# A nanobody against a molybdopterin synthase sulfur carrier subunit

The surface covered by the nanobody combined a largely hydrophobic patch of strand residues with the more polar loops around it. It belonged to the molybdopterin synthase sulfur carrier subunit from Candidatus Schekmanbacteria, of which the sequence used may be a single domain. All structures and outcomes described here were computed, and none came from an experiment.

Target sequence: MKVQVHLFANLVKYAPEGRNPFSVKLKPGACVKDLIRHLGIPPEQGKIILVNGRHSNEDTALSEGDEVVFMTLVEGG

Starting nanobody: QVQLQESGGGLVQAGGSLRLSCAASERTSGLLYEGWFRQAPGREREFLAQIAVRNGKPYYAESVKDRTTISRDNAKNTVYLEMNNLNADDTGIYFCAALYLLDPEYFVARIYWGQGTQVTVSS

Computed backbone of the complex, before any changes:
């Protein structure tokens, strides 16, 4: 399945080859945690997770065509 | 309805500079980030720069950071992109985008895109 990812603030450094937004192909049944691992984002990196515009967490299951946003809280807003 | 309007595109000479503007139709309430992206023919959209609206902190793509500046005029609700030393690889459609917090209680946010402005770099 493919999901669309958009990175904000300090997390833009994890954009593959500078592409942002970008698509990621994941195994069926994958969750946000699997996406985070795929991107190489360290577990200690603070982040807010949105799935289809809604606040979510690492255990949130993903589906084909989902839009995932990662951002940080400390960036002024 | 949030609308973003890019301007400042067109034909630019190689080695020249680009200055784009993006005006938002809505007030800044809820606006978290604004940024600039571009898309060359046959390629995926590429991040260039973004700015955190609350504190003005800029973020740049490594590939362009030494020749690119993002800034914001809060009074005009307008974000700007300046890029120097242009070359043919800078040709493409330049988009602005904004991330708005629509519901702070439930933390619902949405990305809005402008229609894009064409920039063509000639030799």
């Amino acid at each position: 399945m493919k999901v669309q990812v958009h990175l904000f603030a300090n997390l833009v450094k994890y954009a593959p080859e500078g592409r942002n937004p970008f698509s990621v192909k994941l195994k069926p049944g994958a969750c946000v945690k699997d996406l985070i691992r795929h991107l190489g984002i360290p577990p200690e990196q603070g982040k807010i997770i949105l799935v289809n515009g809604r606040h979510s967490n690492e255990d949130t299951a993903l589906s084909e065509g989902d839009e995932v946003v990662f951002m940080t809280l400390v960036e002024g807003g | 309805q949030v609308q973003l309007q890019e301007s400042g595109g067109g034909l630019v000479q190689a080695g020249g500079s680009l200055r784009l503007s993006c005006a938002a139709s809505e007030r800044t309430s809820g606006l978290l980030y604004e940024g600039w992206f571009r898309q060359a023919p046959g390629r995926e959209r590429e991040f260039l720069a973004q700015i955190a609206v609350r504190n003005g902190k800029p973020y740049y793509a490594e590939s362009v950071k030494d020749r690119t500046t993002i800034s914001r005029d809060n009074a005009k609700n307008t974000v700007y992109l300046e890029m120097n030393n242009l070359n043919a690889d800078d040709t493409g459609i330049y988009f602005c985008a904004a991330l708005y917090l629509l519901d702070p209680e439930y933390f619902v946010a949405r990305i809005y895109w402008g229609q894009g402005t064409q920039v063509t770099v000639s030799s």

Residues were numbered sequentially along each chain, without an antibody numbering scheme. In the starting model, the nanobody's CDR loops covered the target's Phe8, Ala9, Ile48, Leu50, His55 and Met71, while its framework met the target's Val12 and the loop from Arg19 to Pro21. Each step altered the parent sequence, meaning the best design up to that point.

## Step 1

Four binder substitutions, arginine 54 to lysine, tyrosine 59 to arginine, phenylalanine 107 to alanine and isoleucine 111 to leucine, were together predicted to weaken binding greatly. No reliable complex emerged, and the parent sequence stayed. In the parent, Phe107 of CDR3 lay against the target's Ile48, Leu50, His55 and Met71. Alanine would leave much of that surface uncovered, a plausible cause, although the other substitutions also altered contacting residues.

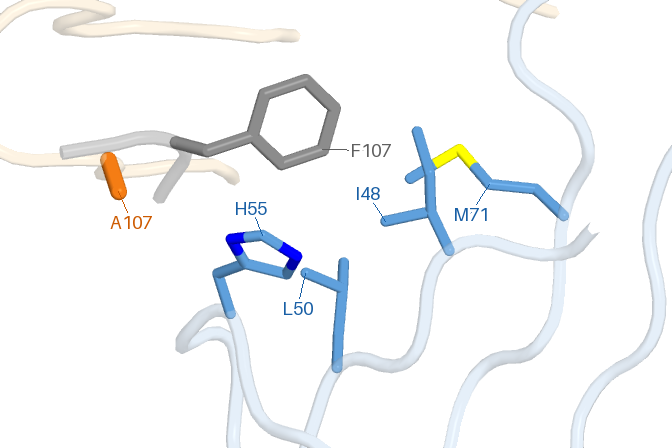
Phenylalanine 107 to alanine, laid onto the parent's pose near target Ile48, Leu50, His55 and Met71, with the old side chain gray, the new one orange and target residues blue. Throughout, dashed lines are the polar contacts of just the one model drawn; only those that persist from model to model count as bonds in the text.

## Step 2

Changing arginine 54 to serine, tyrosine 59 to isoleucine, tyrosine 106 to serine and valine 108 to tyrosine was predicted to be tolerated, without enough gain to replace the parent. In CDR2, Ile59 kept contact with target Ala9 but lost Asn10, and Ser54 gave up target Gly77. In CDR3, Ser106 remained peripheral, while Tyr108 settled against the target's Gly53 and Arg54. The framework also gained backbone hydrogen bonds, so gains may have offset losses.

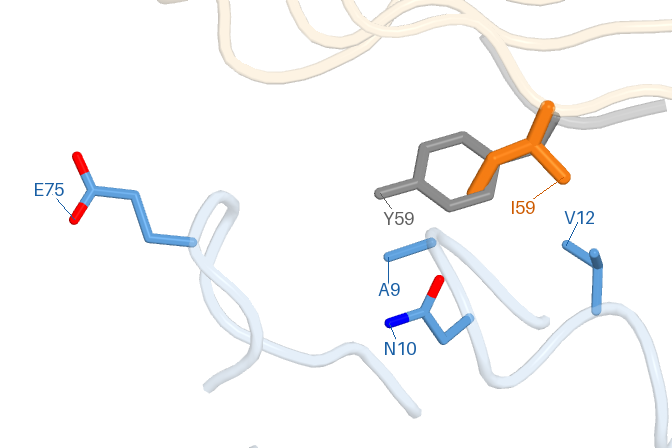
Tyrosine 59 to isoleucine, with target Ala9, Asn10, Val12 and Glu75.

## Step 3

On its own, tyrosine 59 to tryptophan was predicted to strengthen binding, and it entered the parent sequence. Tyrosine had rested on target Ala9 and Asn10. Tryptophan kept both, reached Val12 and formed a hydrogen bond to Asn10, while binder Phe47 gained a backbone hydrogen bond to target Gly18. The larger ring, with its NH donor, appeared to suit this partly polar, partly hydrophobic loop edge.

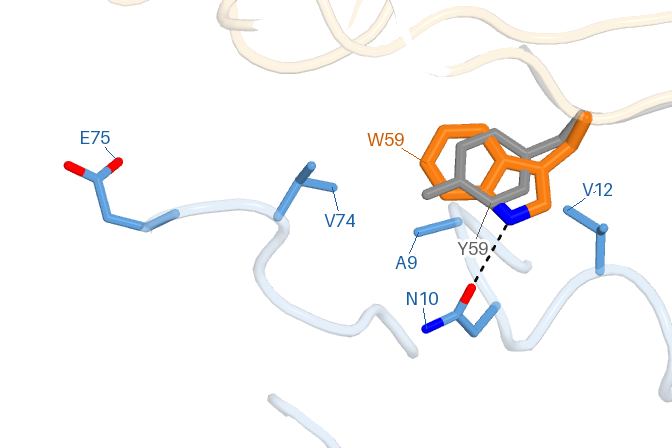
Tyrosine 59 to tryptophan, with target Ala9, Asn10, Val12, Val74 and Glu75.

## Step 4

The combination of glutamine 50 to isoleucine, arginine 54 to glutamate, leucine 99 to valine and phenylalanine 107 to tryptophan was predicted to be severely damaging. It could not be placed with confidence and was dropped. Isoleucine could not reproduce the side-chain hydrogen bond from binder Gln50 to the backbone of target Ala9. Valine might fall short of target Phe8 and Met71, and tryptophan might crowd the site of Phe107, but these effects were not separated.

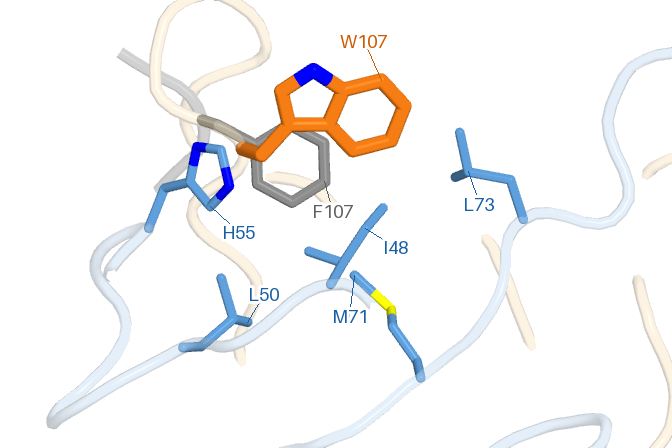
Phenylalanine 107 to tryptophan, laid onto the parent's pose near target Ile48, Leu50, His55, Met71 and Leu73.

## Step 5

Tyrosine 106 to aspartate left predicted binding essentially unchanged and was not kept. Both side chains only grazed target His55, which suggested that this CDR3 position gained little from an aromatic ring.

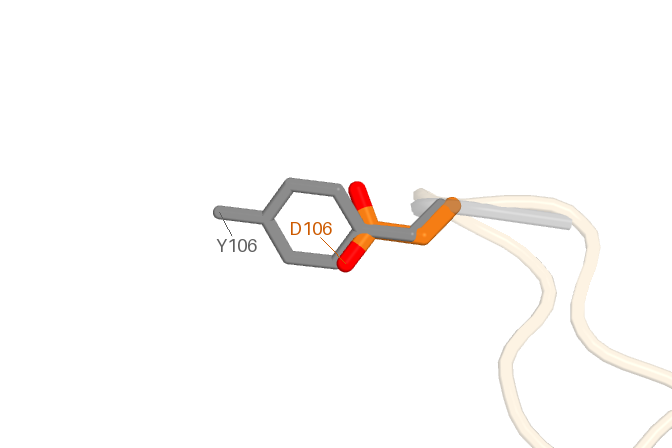
Tyrosine 106 to aspartate, with no target residue near enough to be drawn.

## Step 6

Tyrosine 33 to phenylalanine, proline 58 to threonine, proline 104 to alanine and isoleucine 111 to valine were jointly predicted to be advantageous, and all four were carried forward. Phe33 in CDR1 still covered target Phe8, Ala9 and Val74, though the tyrosine's hydrogen bond to the Thr72 backbone was gone. Val111 kept the contacts with target His6 and Phe8. Positions 58 and 104 had no lasting contact before or after. Removing the prolines might have relaxed the loops, but the contacts neither explained the gain nor singled out a substitution.

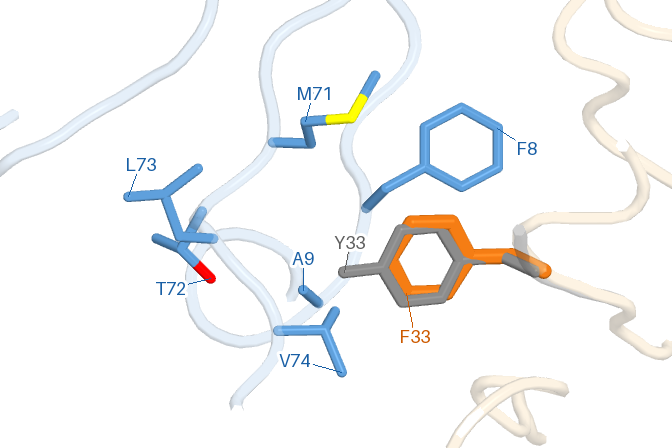
Tyrosine 33 to phenylalanine, with target Phe8, Ala9, Met71, Thr72, Leu73 and Val74.

## Step 7

Alanine 52 to leucine was predicted to be neutral, so alanine stayed. Either side chain at this CDR2 position touched target Val74, and binder Phe47 picked up contact with target Asn20. The extra hydrophobic bulk apparently had room but found no new partner.

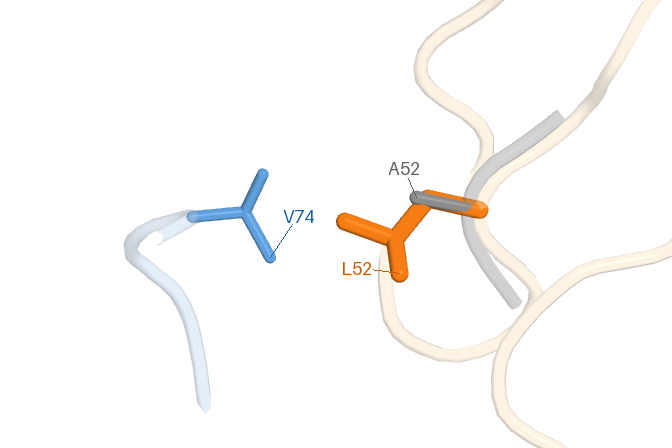
Alanine 52 to leucine, beside target Val74.

## Step 8

With tyrosine 106 to arginine, predicted binding hardly moved, and the parent was retained. Arginine merely brushed target His55, as tyrosine had, and a new contact between binder Phe37 and target His6 brought no evident benefit. Position 106 had now accepted either charge, as expected of a largely exposed site.

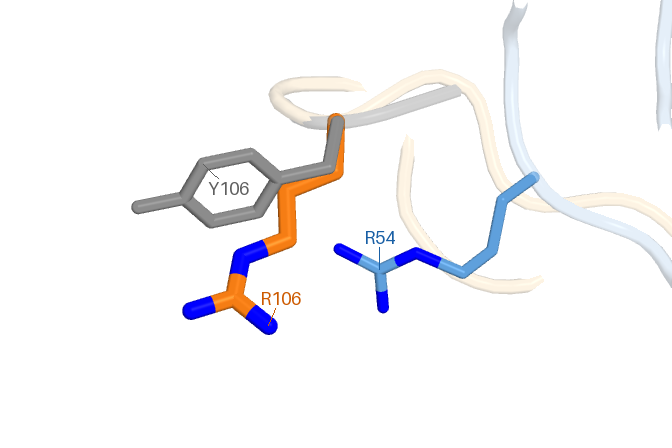
Tyrosine 106 to arginine, near the target's Arg54.

## Step 9

Leucine 99 to lysine was predicted to weaken binding sharply and was discarded. Leu99 in CDR3 had nestled against target Phe8 and Met71, whereas the variant yielded no dependable pose. The likely cause was a charged group forced into a hydrophobic patch, where it would lose water without finding a countercharge.

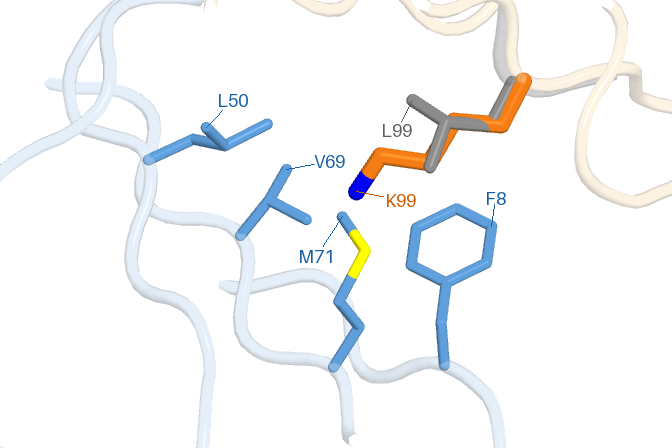
Leucine 99 to lysine, laid onto the parent's pose near target Phe8, Leu50, Val69 and Met71.

## Step 10

Alanine 52 to lysine was predicted to be tolerated, with no advantage over the parent sequence. In place of alanine's contact with target Val74, lysine made a salt bridge with Glu75 and a hydrogen bond to the Leu73 backbone. Binder Lys57 and Trp59 also reached Glu75. However, binder Phe33 lost target Val74, binder Arg54 lost target Gly77, and binder Asn55 lost its hydrogen bond to the Glu75 backbone. The target's tail seemed to have traded one set of interactions for another, and the substitution was not kept.

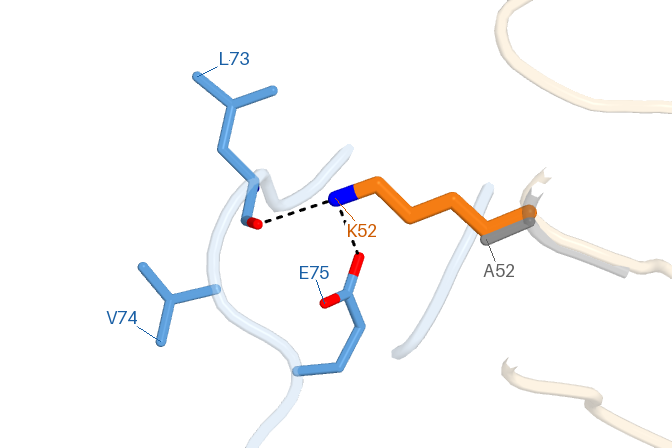
Alanine 52 to lysine, with target Leu73, Val74 and Glu75.

## Step 11

A variant carrying arginine 54 to leucine, tryptophan 59 to isoleucine, phenylalanine 107 to glutamine and alanine 109 to tyrosine was predicted to bind far more weakly. It had no trustworthy pose and was set aside. It removed the Trp59 ring and put a polar amide where Phe107 had covered hydrophobic target residues. It also added bulk at binder position 109, whose backbone had bonded to target Gly53, and replaced an arginine that had bonded to the backbone of target Gly76. Any of these could have contributed.

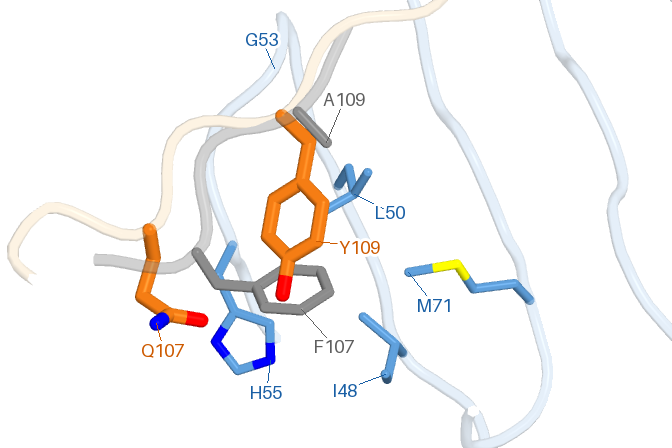
Phenylalanine 107 to glutamine and alanine 109 to tyrosine, with target Ile48, Leu50, Gly53, His55 and Met71.

## Step 12

Lysine 57 to arginine, phenylalanine 107 to proline, valine 108 to alanine and alanine 109 to proline were predicted to be highly damaging as a set. No convincing complex formed in the model, and the parent stood. Binder Lys57 and Val108 had been marginal, but Phe107 and Ala109 had made backbone hydrogen bonds with target His55 and Gly53, respectively. Proline lacks an amide hydrogen and constrains the chain, so it may have broken this pairing, besides removing the aromatic ring.

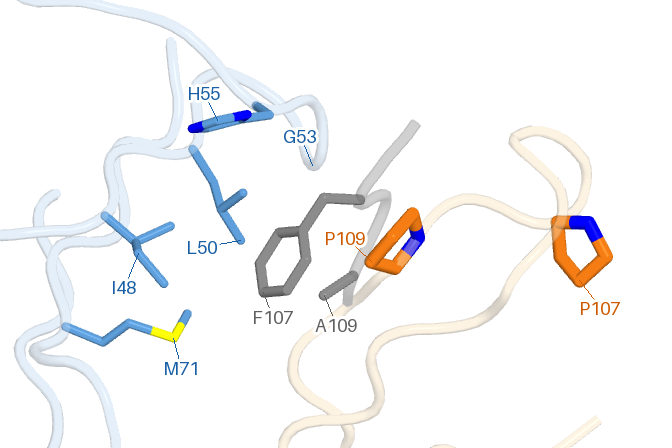
Phenylalanine 107 to proline and alanine 109 to proline, laid onto the parent's pose near target Ile48, Leu50, Gly53, His55 and Met71.

## Step 13

Glutamine 50 to glutamate was predicted to strengthen binding and became part of the parent sequence. Like glutamine, this CDR2 glutamate lay against target Phe8 and hydrogen-bonded to the Ala9 backbone. Binder Arg54 lost contact with target Gly77, and binder Val111 with target His6. The contacts alone did not account for the gain, although a carboxylate with the same reach might accept a stronger hydrogen bond from the backbone NH.

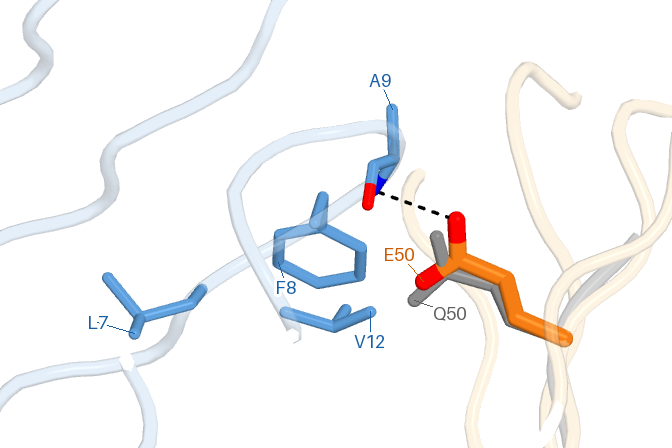
Glutamine 50 to glutamate, with target Leu7, Phe8, Ala9 and Val12.

## Step 14

No appreciable change in binding was predicted for glycine 30 to asparagine, which was not adopted. Neither residue at this CDR1 position held on to the target, and restored contact between binder Val111 and target His6 made no evident difference.

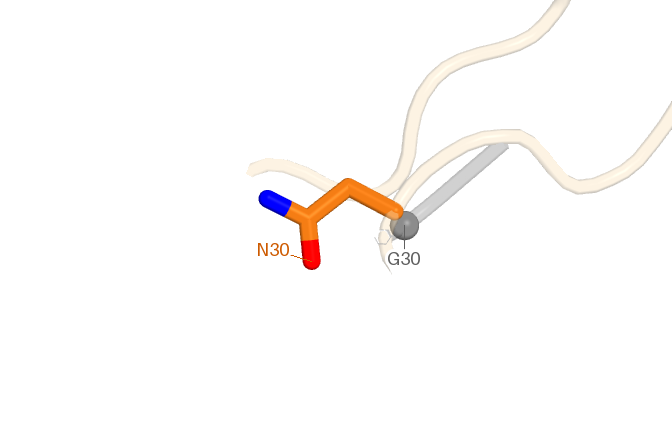
Glycine 30 to asparagine, with no target residue within drawing range.

## Step 15

Glutamate 34 to aspartate was predicted to weaken binding substantially, so glutamate remained. Neither side chain made persistent contact with the target, leaving the result unexplained by the interface. Binder Glu34 may have supported the nanobody's own structure next to Phe33 in a way the shorter aspartate could not.

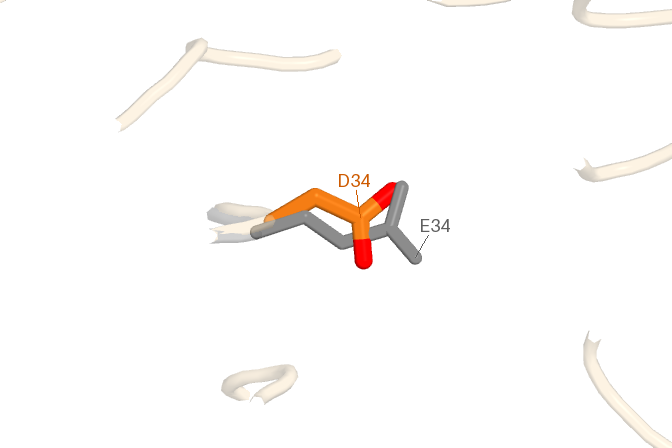
Glutamate 34 to aspartate, with no target residue close enough to appear.

## Step 16

Phenylalanine 33 to histidine was predicted to be very damaging and was rejected. Phenylalanine had covered target Phe8, Ala9 and Val74, while the histidine variant could not be positioned reliably. Since tyrosine had also fitted here, the site seemed to want a six-membered hydrophobic ring rather than the smaller, more polar imidazole.

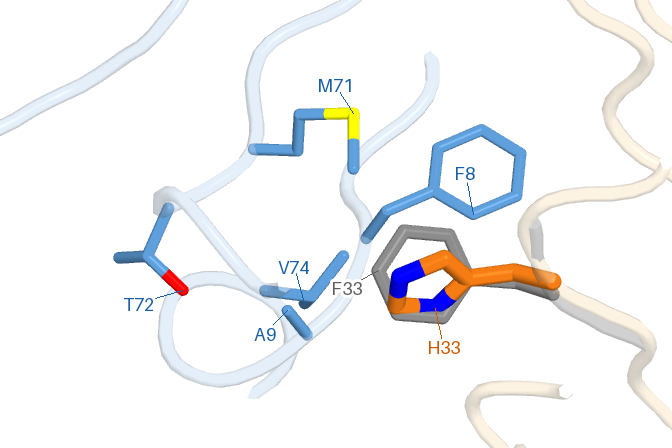
Phenylalanine 33 to histidine, with target Phe8, Ala9, Met71, Thr72 and Val74.

## Step 17

A large loss of binding was predicted for glutamate 50 to aspartate, and the parent was kept. Aspartate still hydrogen-bonded to the backbone of target Ala9 but no longer rested on Phe8, and binder Trp59 lost target Val12. New framework contacts with target His6 and Asn20 did not compensate. Length therefore appeared essential: glutamine and glutamate could both make the bond while covering Phe8, but aspartate could not.

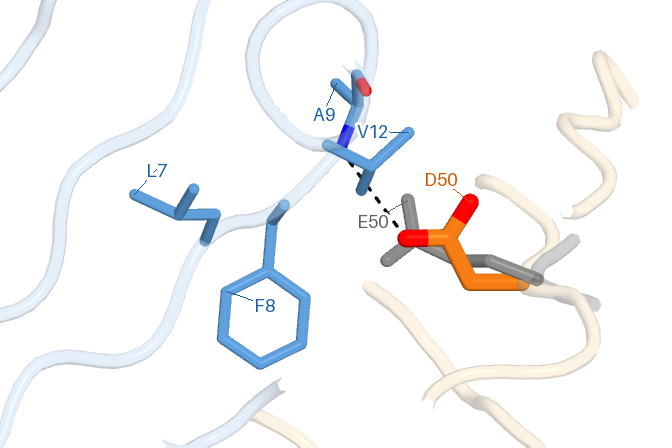
Glutamate 50 to aspartate, with target Leu7, Phe8, Ala9 and Val12.

## The final design

The best design was the parent sequence established in step 13. It carried tyrosine 33 to phenylalanine, glutamine 50 to glutamate, proline 58 to threonine, tyrosine 59 to tryptophan, proline 104 to alanine and isoleucine 111 to valine. It was predicted to bind far better than the starting nanobody, although its modelled interface was only moderately certain.

Final nanobody: QVQLQESGGGLVQAGGSLRLSCAASERTSGLLFEGWFRQAPGREREFLAEIAVRNGKTWYAESVKDRTTISRDNAKNTVYLEMNNLNADDTGIYFCAALYLLDAEYFVARVYWGQGTQVTVSS

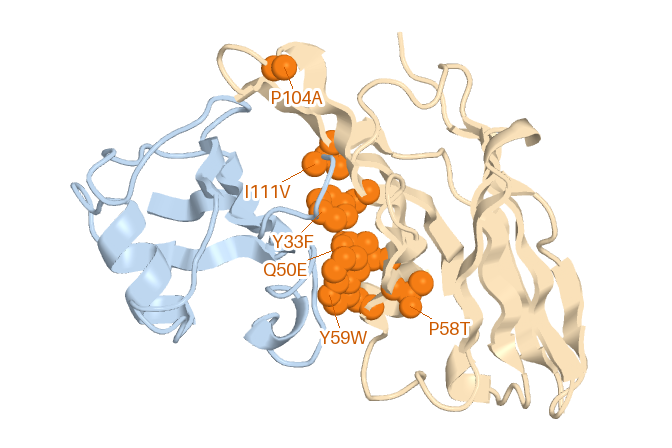
The whole final complex, with the target pale blue, the binder pale orange and the side chains that differ from the start as orange spheres.

## What the target wanted from a binder

The predictions favored hydrophobic cover for target Phe8 and Met71, provided by binder Phe33, Leu99 and Val111. Binder Phe107 extended this cover to target Ile48, Leu50 and His55, and its backbone and that of Ala109 paired with the target. Every variant replacing Phe107 fared much worse, though always with other substitutions present.

At the target loop beginning with Ala9, the predictions favored binder Glu50 for its reach and hydrogen bond, and Trp59 for its broad ring and donor group. The framework, never varied, held the target loop from Gly18 to Pro21, including a salt bridge from binder Glu44 to target Arg19.

Binder positions 30, 52 and 106 accepted the substitutions tried, but without predicted gain. The predictions argued against a charge at binder position 99, histidine at 33, and shortening either Glu50 or Glu34 to aspartate. Less directly, they also argued against prolines at 107 and 109, where the CDR3 backbone met the target.